# Mutating a nanobody against a Streptomyces DUF6233 protein

The target is a DUF6233 domain-containing protein from Streptomyces.

Target sequence: MLEIHAQEQARRERARAEMAFKIQPQRSSSTALLHRGGCSTYPDQVGLISREGAMVALAEPGIEPCEVCRPQTGLLG

Starting nanobody, numbered sequentially along the chain: QLQLVESGGGLVQAGGSMRLSCAASRNTAIDIMGWHRQAPGKQRELVAKIPGVRTDYADSVKGRFTISRDNTKNTVYLQMNSLKVEDTAVYYCAAIDLKRSAEYWGQGTQVTVSS

Structure prediction before any mutation:
Amino acid sequence: MLEIHAQEQARRERARAEMAFKIQPQRSSSTALLHRGGCSTYPDQVGLISREGAMVALAEPGIEPCEVCRPQTGLLG
Amino acid sequence: QLQLVESGGGLVQAGGSMRLSCAASRNTAIDIMGWHRQAPGKQRELVAKIPGVRTDYADSVKGRFTISRDNTKNTVYLQMNSLKVEDTAVYYCAAIDLKRSAEYWGQGTQVTVSS
């Protein structure tokens, strides 16, 4: 059934999106930046954070979204 | 490496109370800890979180649930009062280590509220 294949692809895409965030600590500041996993301004290989975790992190006053990759645009829908 | 061990779930009658606990396996500084829940057929939702500065709750549990944290034991608690059938879900503990860019989840504990 085409519906089953489409549901499987949609689940895969959602899972990838949920695994696509990372946090950059800042050494001279108590704040940190949230990035999409593929952000060019922070290419470091660090732990990936789910969409749910990214939403929780952005609610913290010490977490700011990266202005280049703008991860918040994928979270507020 | 870091493991979250949940305890305290089970069966309770509506109107009752229950306390969940979540202990981290190391005393690593964890910036954010909290509870999420997932009811059958629904997406997982944040219930409560606690940073050192600000505690937040889902609107549906405000006034009934209380999150607290014992930093000396790396443990977070969820006190659930005035439980409703709608609170039935698997409850997951989660933690975020901002310095390591790491997210941890517990295995989940079932809370079932019977009428």
């Amino acid at each position: 059934m085409l519906e089953i294949h489409a549901q499987e692809q949609a689940r895969r895409e959602r899972a990838r999106a949920e695994m696509a965030f990372k946090i950059q600590p800042q050494r001279s500041s108590s704040t940190a930046l949230l990035h999409r996993g593929g952000c060019s301004t922070y290419p470091d290989q660090v732990g990936l954070i789910s969409r749910e975790g990214a939403m929780v992190a952005l609610a913290e006053p010490g977490i700011e979204p990266c202005e280049v990759c703008r991860p918040q645009t994928g979270l507020l829908g | 490496q870091l493991q979250l061990v949940e305890s305290g779930g089970g069966l309770v009658q509506a109107g009752g109370s229950m306390r969940l606990s979540c202990a981290a396996s190391r005393n690593t500084a964890i910036d954010i800890m909290g509870w999420h829940r997932q009811a059958p057929g629904k997406q997982r939702e944040l219930v409560a979180k606690i940073p050192g500065v600000r505690t937040d709750y889902a609107d549906s549990v405000k006034g009934r649930f209380t999150i607290s944290r014992d930093n000396t034991k790396n443990t977070v608690y969820l006190q659930m009062n005035s439980l409703k059938v709608e609170d039935t879900a698997v409850y997951y503990c989660a933690a975020i280590d901002l310095k390591r860019s790491a997210e941890y989840w517990g295995q989940g504990t079932q809370v079932t509220v019977s009428s």

Every structure and effect described here comes from a computer prediction of the interface, not from measurement.

## Trial 1

Q: Which is predicted to bind the target more tightly, the E103I variant or the starting design?

A: The starting design, by far, so it remains the running best. The binder's Glu103, in CDR3, lies against target Ile49 and hydrogen-bonds to target Ser50 and the backbone of Ser50 and Gly53. With isoleucine, the nanobody cannot be placed reliably on the target. A hydrocarbon side chain cannot accept those hydrogen bonds, which probably explains the loss.

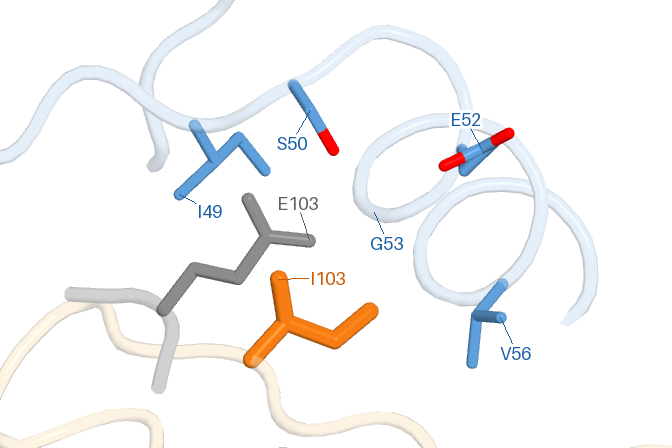
E103I is shown near target Ile49, Ser50 and Gly53, with the old side chain gray, the new one orange and target residues blue. The close-ups each come from a single predicted structure, whose polar contacts are dashed; the text counts only contacts that most of the models share.

## Trial 2

Q: How is P51L+V53T expected to affect this binder compared with the running best?

A: It probably underperforms by a wide margin and is dropped. In the binder's CDR2, Pro51 rests against target Glu60, while Val53 has no consistent contact. The variant has no dependable binding position, so there are no new contacts to explain the result, and neither mutation can be blamed alone.

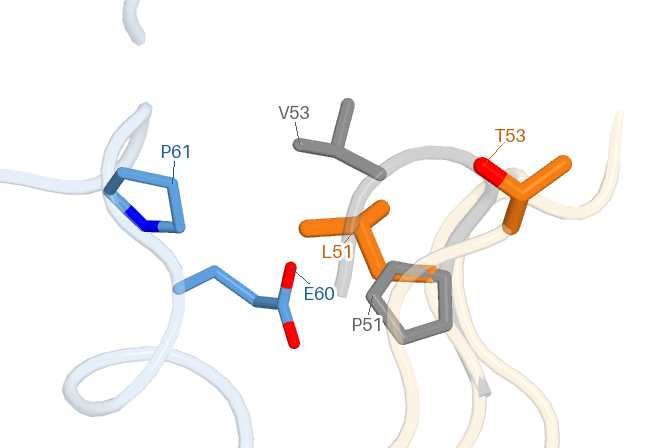
P51L+V53T is overlaid on the earlier design's pose, beside target Glu60 and Pro61.

## Trial 3

Q: Would the K49N+K99R variant be expected to bind less well than the running best?

A: Yes, it is predicted to bind far less well. The binder's Lys49, in CDR2, touches target Val56 and forms a salt bridge with target Glu60, whereas its CDR3 residue Lys99 only grazes target Pro25. How the variant would sit is unclear. Short, neutral asparagine cannot keep the salt bridge, a plausible cause, although the paired mutations leave this unproven.

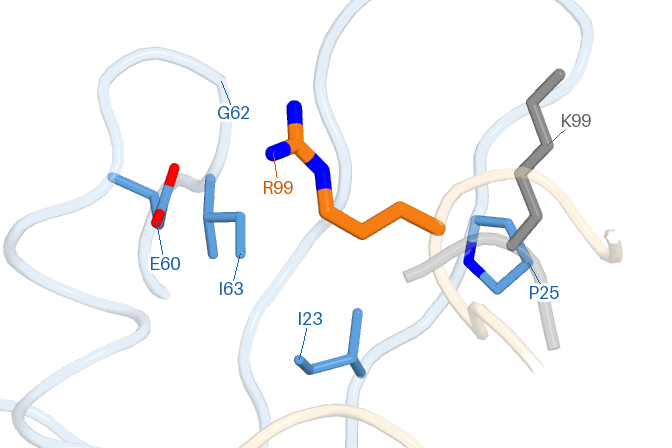
The K99R mutation is shown with target residues including Ile23, Pro25 and Ile63.

## Trial 4

Q: True or false: compared with the running best, I30L+I96L changes predicted binding very little?

A: False; predicted binding improves, and both mutations enter the running best. Binder position 30, in CDR1, makes no lasting target contact before or after. In CDR3, Ile96 touches Gly53 and Val56 on a target helix, and Leu96 keeps both while also reaching Ala57.

Leucine is the same size as isoleucine but branches farther from the backbone, which may fit this nonpolar surface better. An indirect contribution from the binder's Leu30 cannot be excluded.

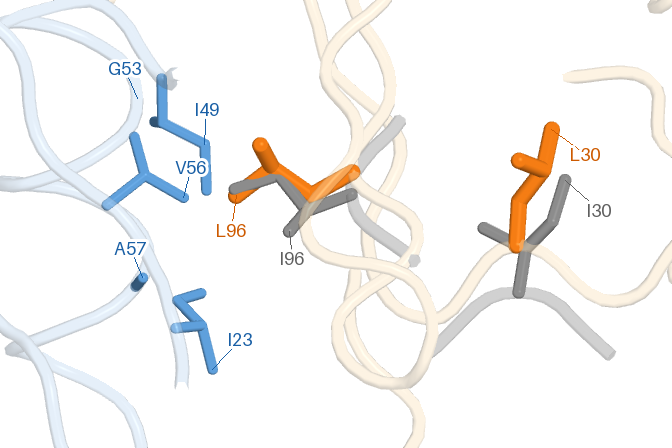
I30L+I96L is shown with target residues including Gly53, Val56 and Ala57.

## Trial 5

Q: Good or bad for predicted binding: E103S?

A: Very bad, according to the prediction, so it is not kept. The binder's Glu103 nestles against target Ile49 and Ser50, with hydrogen bonds to Ser50 and the backbone of Ser50 and Gly53. Serine leaves no trustworthy bound arrangement. Polarity alone seems insufficient: serine can hydrogen-bond, but it lacks glutamate's reach and charge.

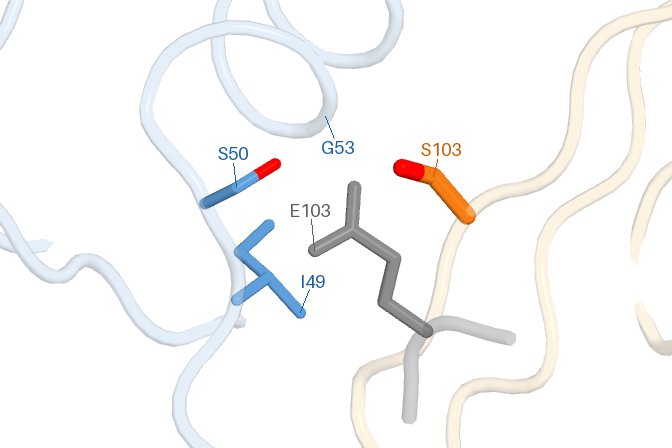
E103S is shown beside target Ile49, Ser50 and Gly53.

## Trial 6

Q: Compare the L96R+L98N variant with the running best: which is predicted to bind more tightly?

A: The running best, by a large margin. Its Leu96 covers target Gly53, Val56 and Ala57, and its Leu98, also in CDR3, meets target Ile23 and Ile63. The variant finds no convincing position. Burying charged or polar groups against these nonpolar residues would probably cost them their water without supplying new partners, though each mutation's share is unknown.

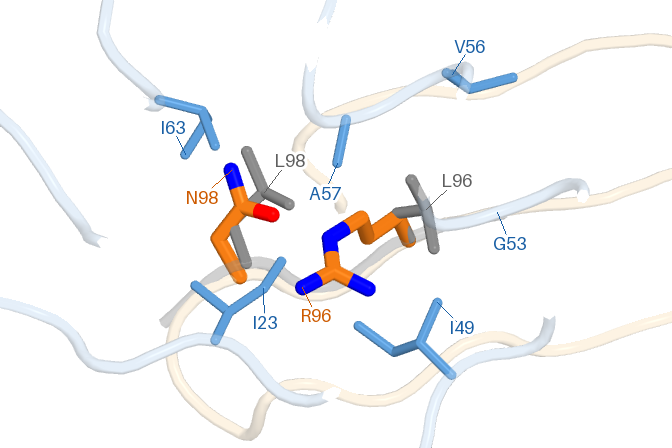
L96R+L98N is laid onto the earlier design's pose, near target Ile23, Gly53, Val56, Ala57 and Ile63.

## Trial 7

Q: How is L96F expected to perform against the running best?

A: It probably does much worse, so leucine stays. The binder's Leu96 fits against target Gly53, Val56 and Ala57, but with phenylalanine the complex becomes uncertain. Both side chains are hydrophobic, which suggests that shape matters here. A rigid aromatic ring may be too bulky so close to the target helix.

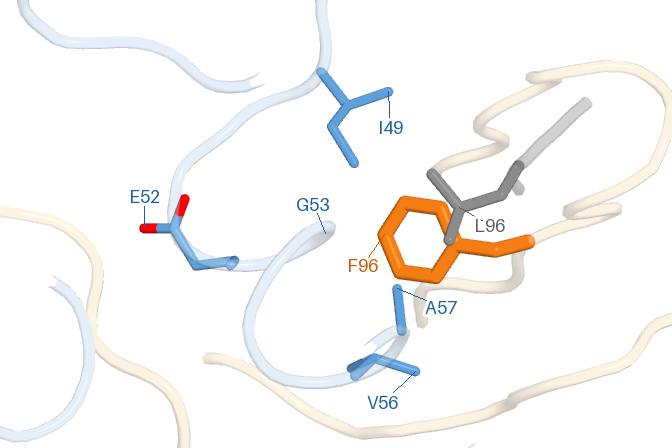
L96F is shown with target Ile49, Gly53, Val56 and Ala57.

## Trial 8

Q: Would R100T+S101H be predicted to bind less well than the running best?

A: Yes, much less well, and the pair is discarded. In the binder's CDR3, Arg100 merely brushes target Gly47. Its neighbour Ser101 touches target Ile23 and Val46, hydrogen-bonds to the backbone of Ile23 and Gly47, and shares a further backbone-to-backbone hydrogen bond with Gly47.

The variant cannot be positioned with confidence. Histidine may crowd a site suited to serine, although the loss of the binder's arginine could also contribute.

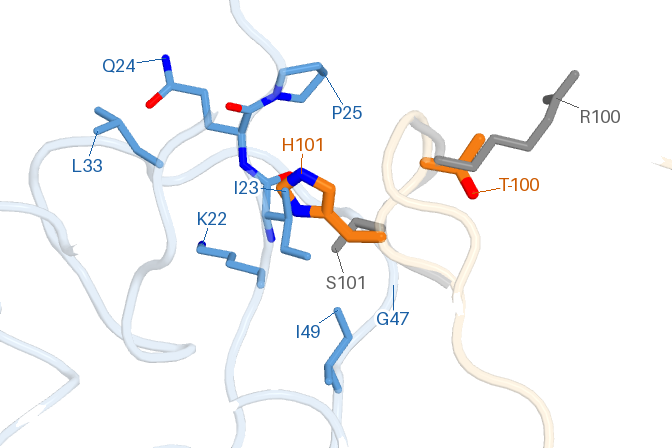
R100T+S101H is superimposed on the earlier design's pose, near target Ile23, Pro25 and Gly47.

## Trial 9

Q: True or false: K49I+S101W leaves predicted binding close to that of the running best?

A: False; predicted binding deteriorates sharply. In the running best, Lys49 contacts target Val56 and pairs with target Glu60, while Ser101 bonds to the target backbone at Ile23 and Gly47. No reliable complex emerges for the variant. Isoleucine removes the positive charge, and tryptophan replaces a small hydroxyl group with a large double ring, so either could account for the decline.

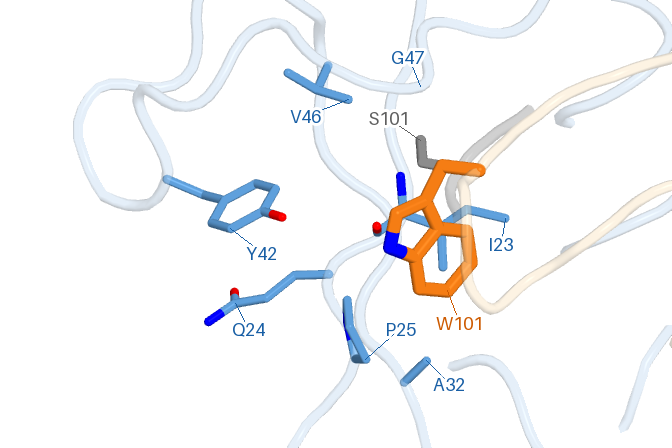
The S101W mutation is shown among target Ile23, Tyr42, Val46 and Gly47.

## Trial 10

Q: Is E103Y good or bad for predicted binding?

A: Bad, with a large computed loss, so glutamate stays. The hydrogen bonds from the binder's Glu103 to target Ser50 and Gly53 give way to an unresolved interface. Tyrosine offers length and a polar tip, but one neutral hydroxyl on a stiff ring probably cannot stand in for two carboxylate oxygens on a flexible chain.

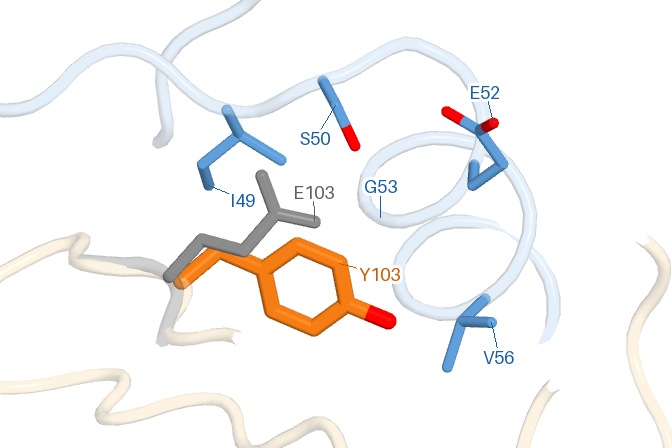
E103Y is overlaid on the earlier design's pose, beside target Ile49, Ser50 and Gly53.

## Trial 11

Q: Compare the S101V variant with the running best: which is modelled as the tighter binder?

A: The running best, by a long way. Its Ser101 tucks against target Ile23 and Val46 and bonds to the backbone of Ile23 and Gly47, whereas the valine variant has no clear placement. This mutation isolates binder position 101 and shows that even a modest change is poorly tolerated. The missing hydroxyl, the added branch or both may be responsible.

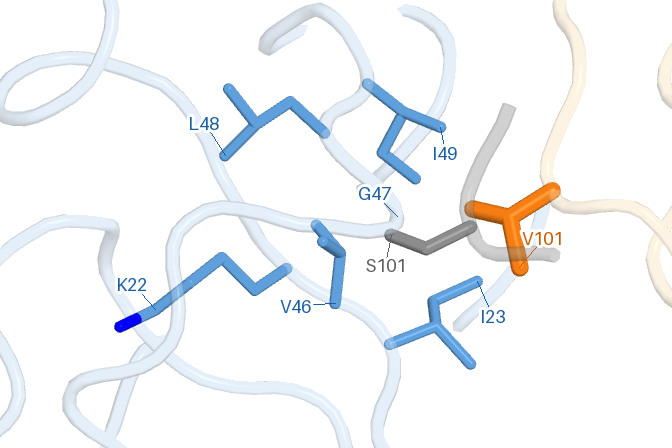
S101V is shown with target Ile23, Val46 and Gly47.

## Trial 12

Q: How is P51F expected to affect this binder compared with the running best?

A: It probably outperforms the running best and takes its place. The binder's Pro51 touches only target Glu60, while Phe51 also reaches Ser30 in a target loop.

Other contacts shift as well. The binder's Arg54 gains a salt bridge with target Glu60 and a contact with target Pro61. On the other hand, binder Asp56 comes near the like-charged Glu60, binder Ile32 loosens from target Val56 and Glu60, and binder Leu96 loses target Val56. The ring's broader surface and the new charge pair appear to outweigh these costs.

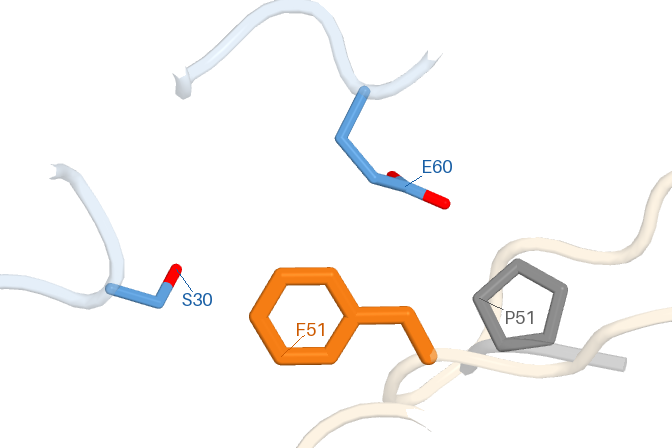
P51F is shown beside target Ser30 and Glu60.

## Trial 13

Q: Would the R54H variant be expected to bind less well than the running best?

A: Yes, predicted binding is far weaker, so arginine is retained. The binder's Arg54, in CDR2, forms a salt bridge with target Glu60 and leans on target Pro61. With histidine, no credible binding position remains. Histidine is shorter and mostly uncharged at neutral pH, so the result suggests that arginine's reach and charge help hold this part of the interface.

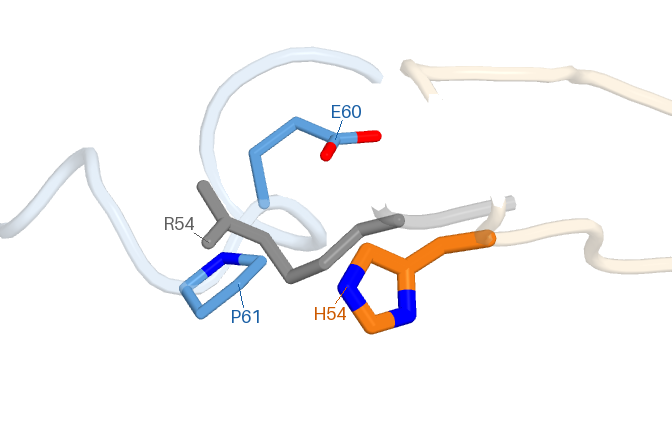
R54H is shown next to target Glu60 and Pro61.

## Trial 14

Q: True or false: compared with the running best, I32H+F51R makes little difference to predicted binding?

A: False; predicted binding falls steeply, and neither mutation is kept. The binder's Ile32, in CDR1, only skims the target, whereas His32 touches target Val56 and Glu60 and hydrogen-bonds to the latter. Binder Arg51 trades phenylalanine's packing against target Ser30 and Glu60 for a salt bridge with Glu60. Elsewhere, binder Leu96 regains target Val56, and binder Ser101 loses its packing against target Gly47.

Added polar contacts need not help. Target Glu60 already pairs with the binder's Lys49 and Arg54, so further partners may not repay the cost of burying them and losing the phenyl ring. The effects of the two mutations cannot be separated.

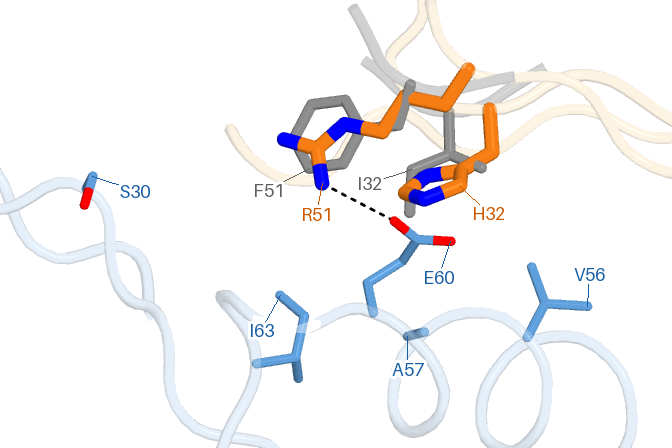
I32H+F51R is shown with target Ser30, Val56 and Glu60.

## Trial 15

Q: Good or bad for predicted binding: E103N?

A: Bad; the modelled loss is large, and the running best stands. Its Glu103 now lies against target Ile49 and Ser50 and hydrogen-bonds to Ser50, including its backbone. The asparagine variant has no well-defined bound position. Its amide can form hydrogen bonds, but a shorter, uncharged side chain probably cannot reproduce these ones.

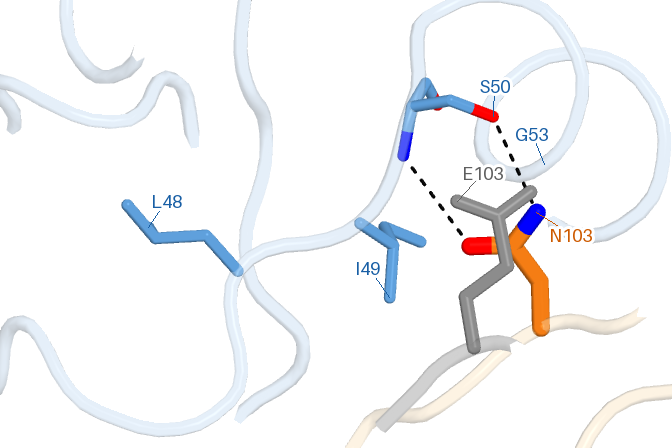
E103N is shown near target Ile49, Ser50 and Gly53.

## Trial 16

Q: Which is predicted to bind more tightly, the S101L+A102W variant or the running best?

A: The running best, by a wide margin. Its Ser101 sits against target Ile23, Val46 and Gly47, held by hydrogen bonds to the backbone, while its Ala102 scarcely reaches target Ile49. The variant's contacts cannot be established. Losing the hydroxyl and enlarging two neighbouring residues probably keeps CDR3 from approaching closely, although the effect of A102W alone is unknown.

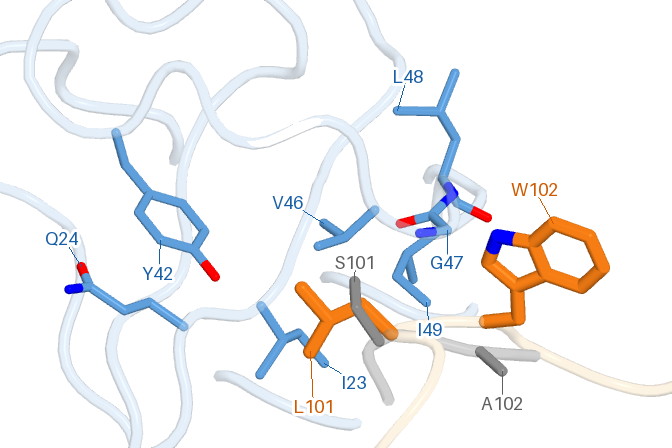
S101L+A102W is laid onto the earlier design's pose, among target Ile23, Val46, Gly47 and Ile49.

## Trial 17

Q: How is F51L+K99R expected to perform relative to the running best?

A: It probably underperforms and is set aside. Binder Leu51 keeps phenylalanine's contact with target Glu60 but loses target Ser30, and binder Arg99 grazes target Pro25 just as lysine does. The binder's Ile32 regains target Val56 and its Lys49 adds a hydrogen bond to that residue's backbone, apparently without compensating. The lost reach to target Ser30 is a reasonable explanation, though K99R may play a part.

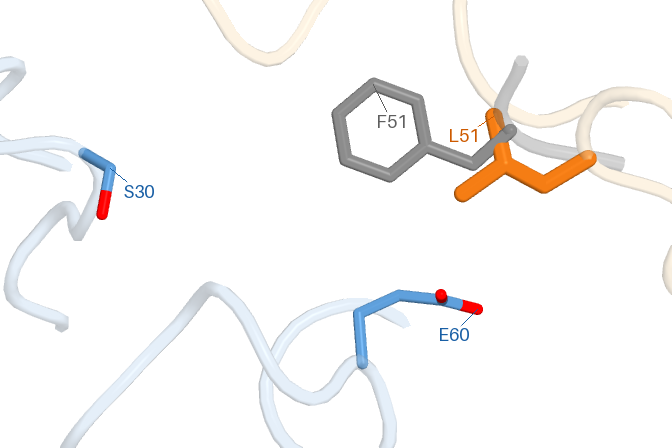
The F51L mutation is shown beside target Ser30 and Glu60.

## Trial 18

Q: Would L96S+L98K be predicted to bind less well than the running best?

A: Yes, far less well, so both leucines stay. The binder's Leu96 now contacts target Ile49, Gly53 and Ala57, and its Leu98 rests on target Ile23 and Ile63. The variant has no reliable placement. Serine would cover less of the nonpolar surface, and lysine would bring a charge to it, so both mutations may contribute.

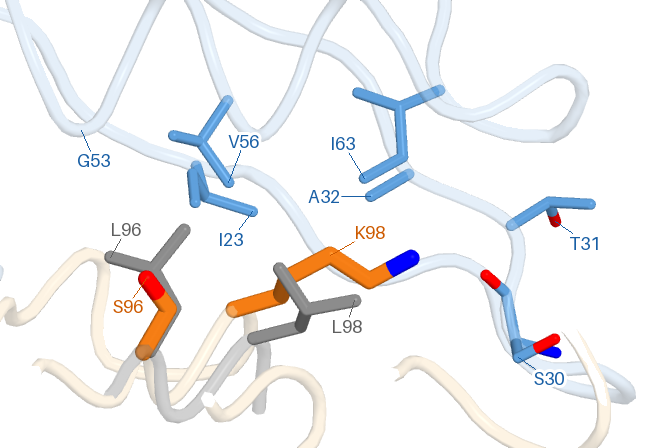
L96S+L98K is superimposed on the earlier design's pose, near target Ile23, Gly53, Val56 and Ile63.

## The resulting design

The best design overall is the one from trial 12, carrying I30L+P51F+I96L. It is predicted to bind far better than the starting nanobody, with moderate confidence in the modelled interface.

Final sequence: QLQLVESGGGLVQAGGSMRLSCAASRNTALDIMGWHRQAPGKQRELVAKIFGVRTDYADSVKGRFTISRDNTKNTVYLQMNSLKVEDTAVYYCAALDLKRSAEYWGQGTQVTVSS

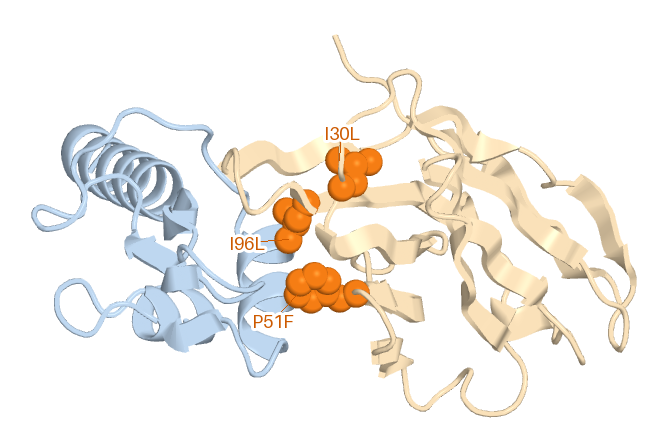
The whole final complex is shown with the target pale blue, the binder pale orange and the side chains of I30L+P51F+I96L as orange spheres.

## What this target wants from a binder

In CDR3, the predictions favor two specific polar residues: a small serine at 101 for the target backbone at Ile23 and Gly47, and a glutamate at 103 for target Ser50. Beside them, they favor leucines at binder positions 96 and 98, covering target Ile49, Gly53, Ala57, Ile23 and Ile63.

In CDR2, they favor positively charged Lys49 and Arg54 around target Glu60, with an aromatic Phe51 that extends to target Ser30. The evidence for binder Lys49 and Leu98 comes only from paired mutations. In the framework, Arg44 and Trp105 meet target Glu52 and Leu46 meets target Val56, but no trial tests these positions.

The predictions argue against enlarging the binder's Ser101, replacing its Glu103 with a neutral residue, or removing the positive charges that face target Glu60. They also disfavor an aromatic ring at binder position 96, and polar or charged side chains in place of the two CDR3 leucines.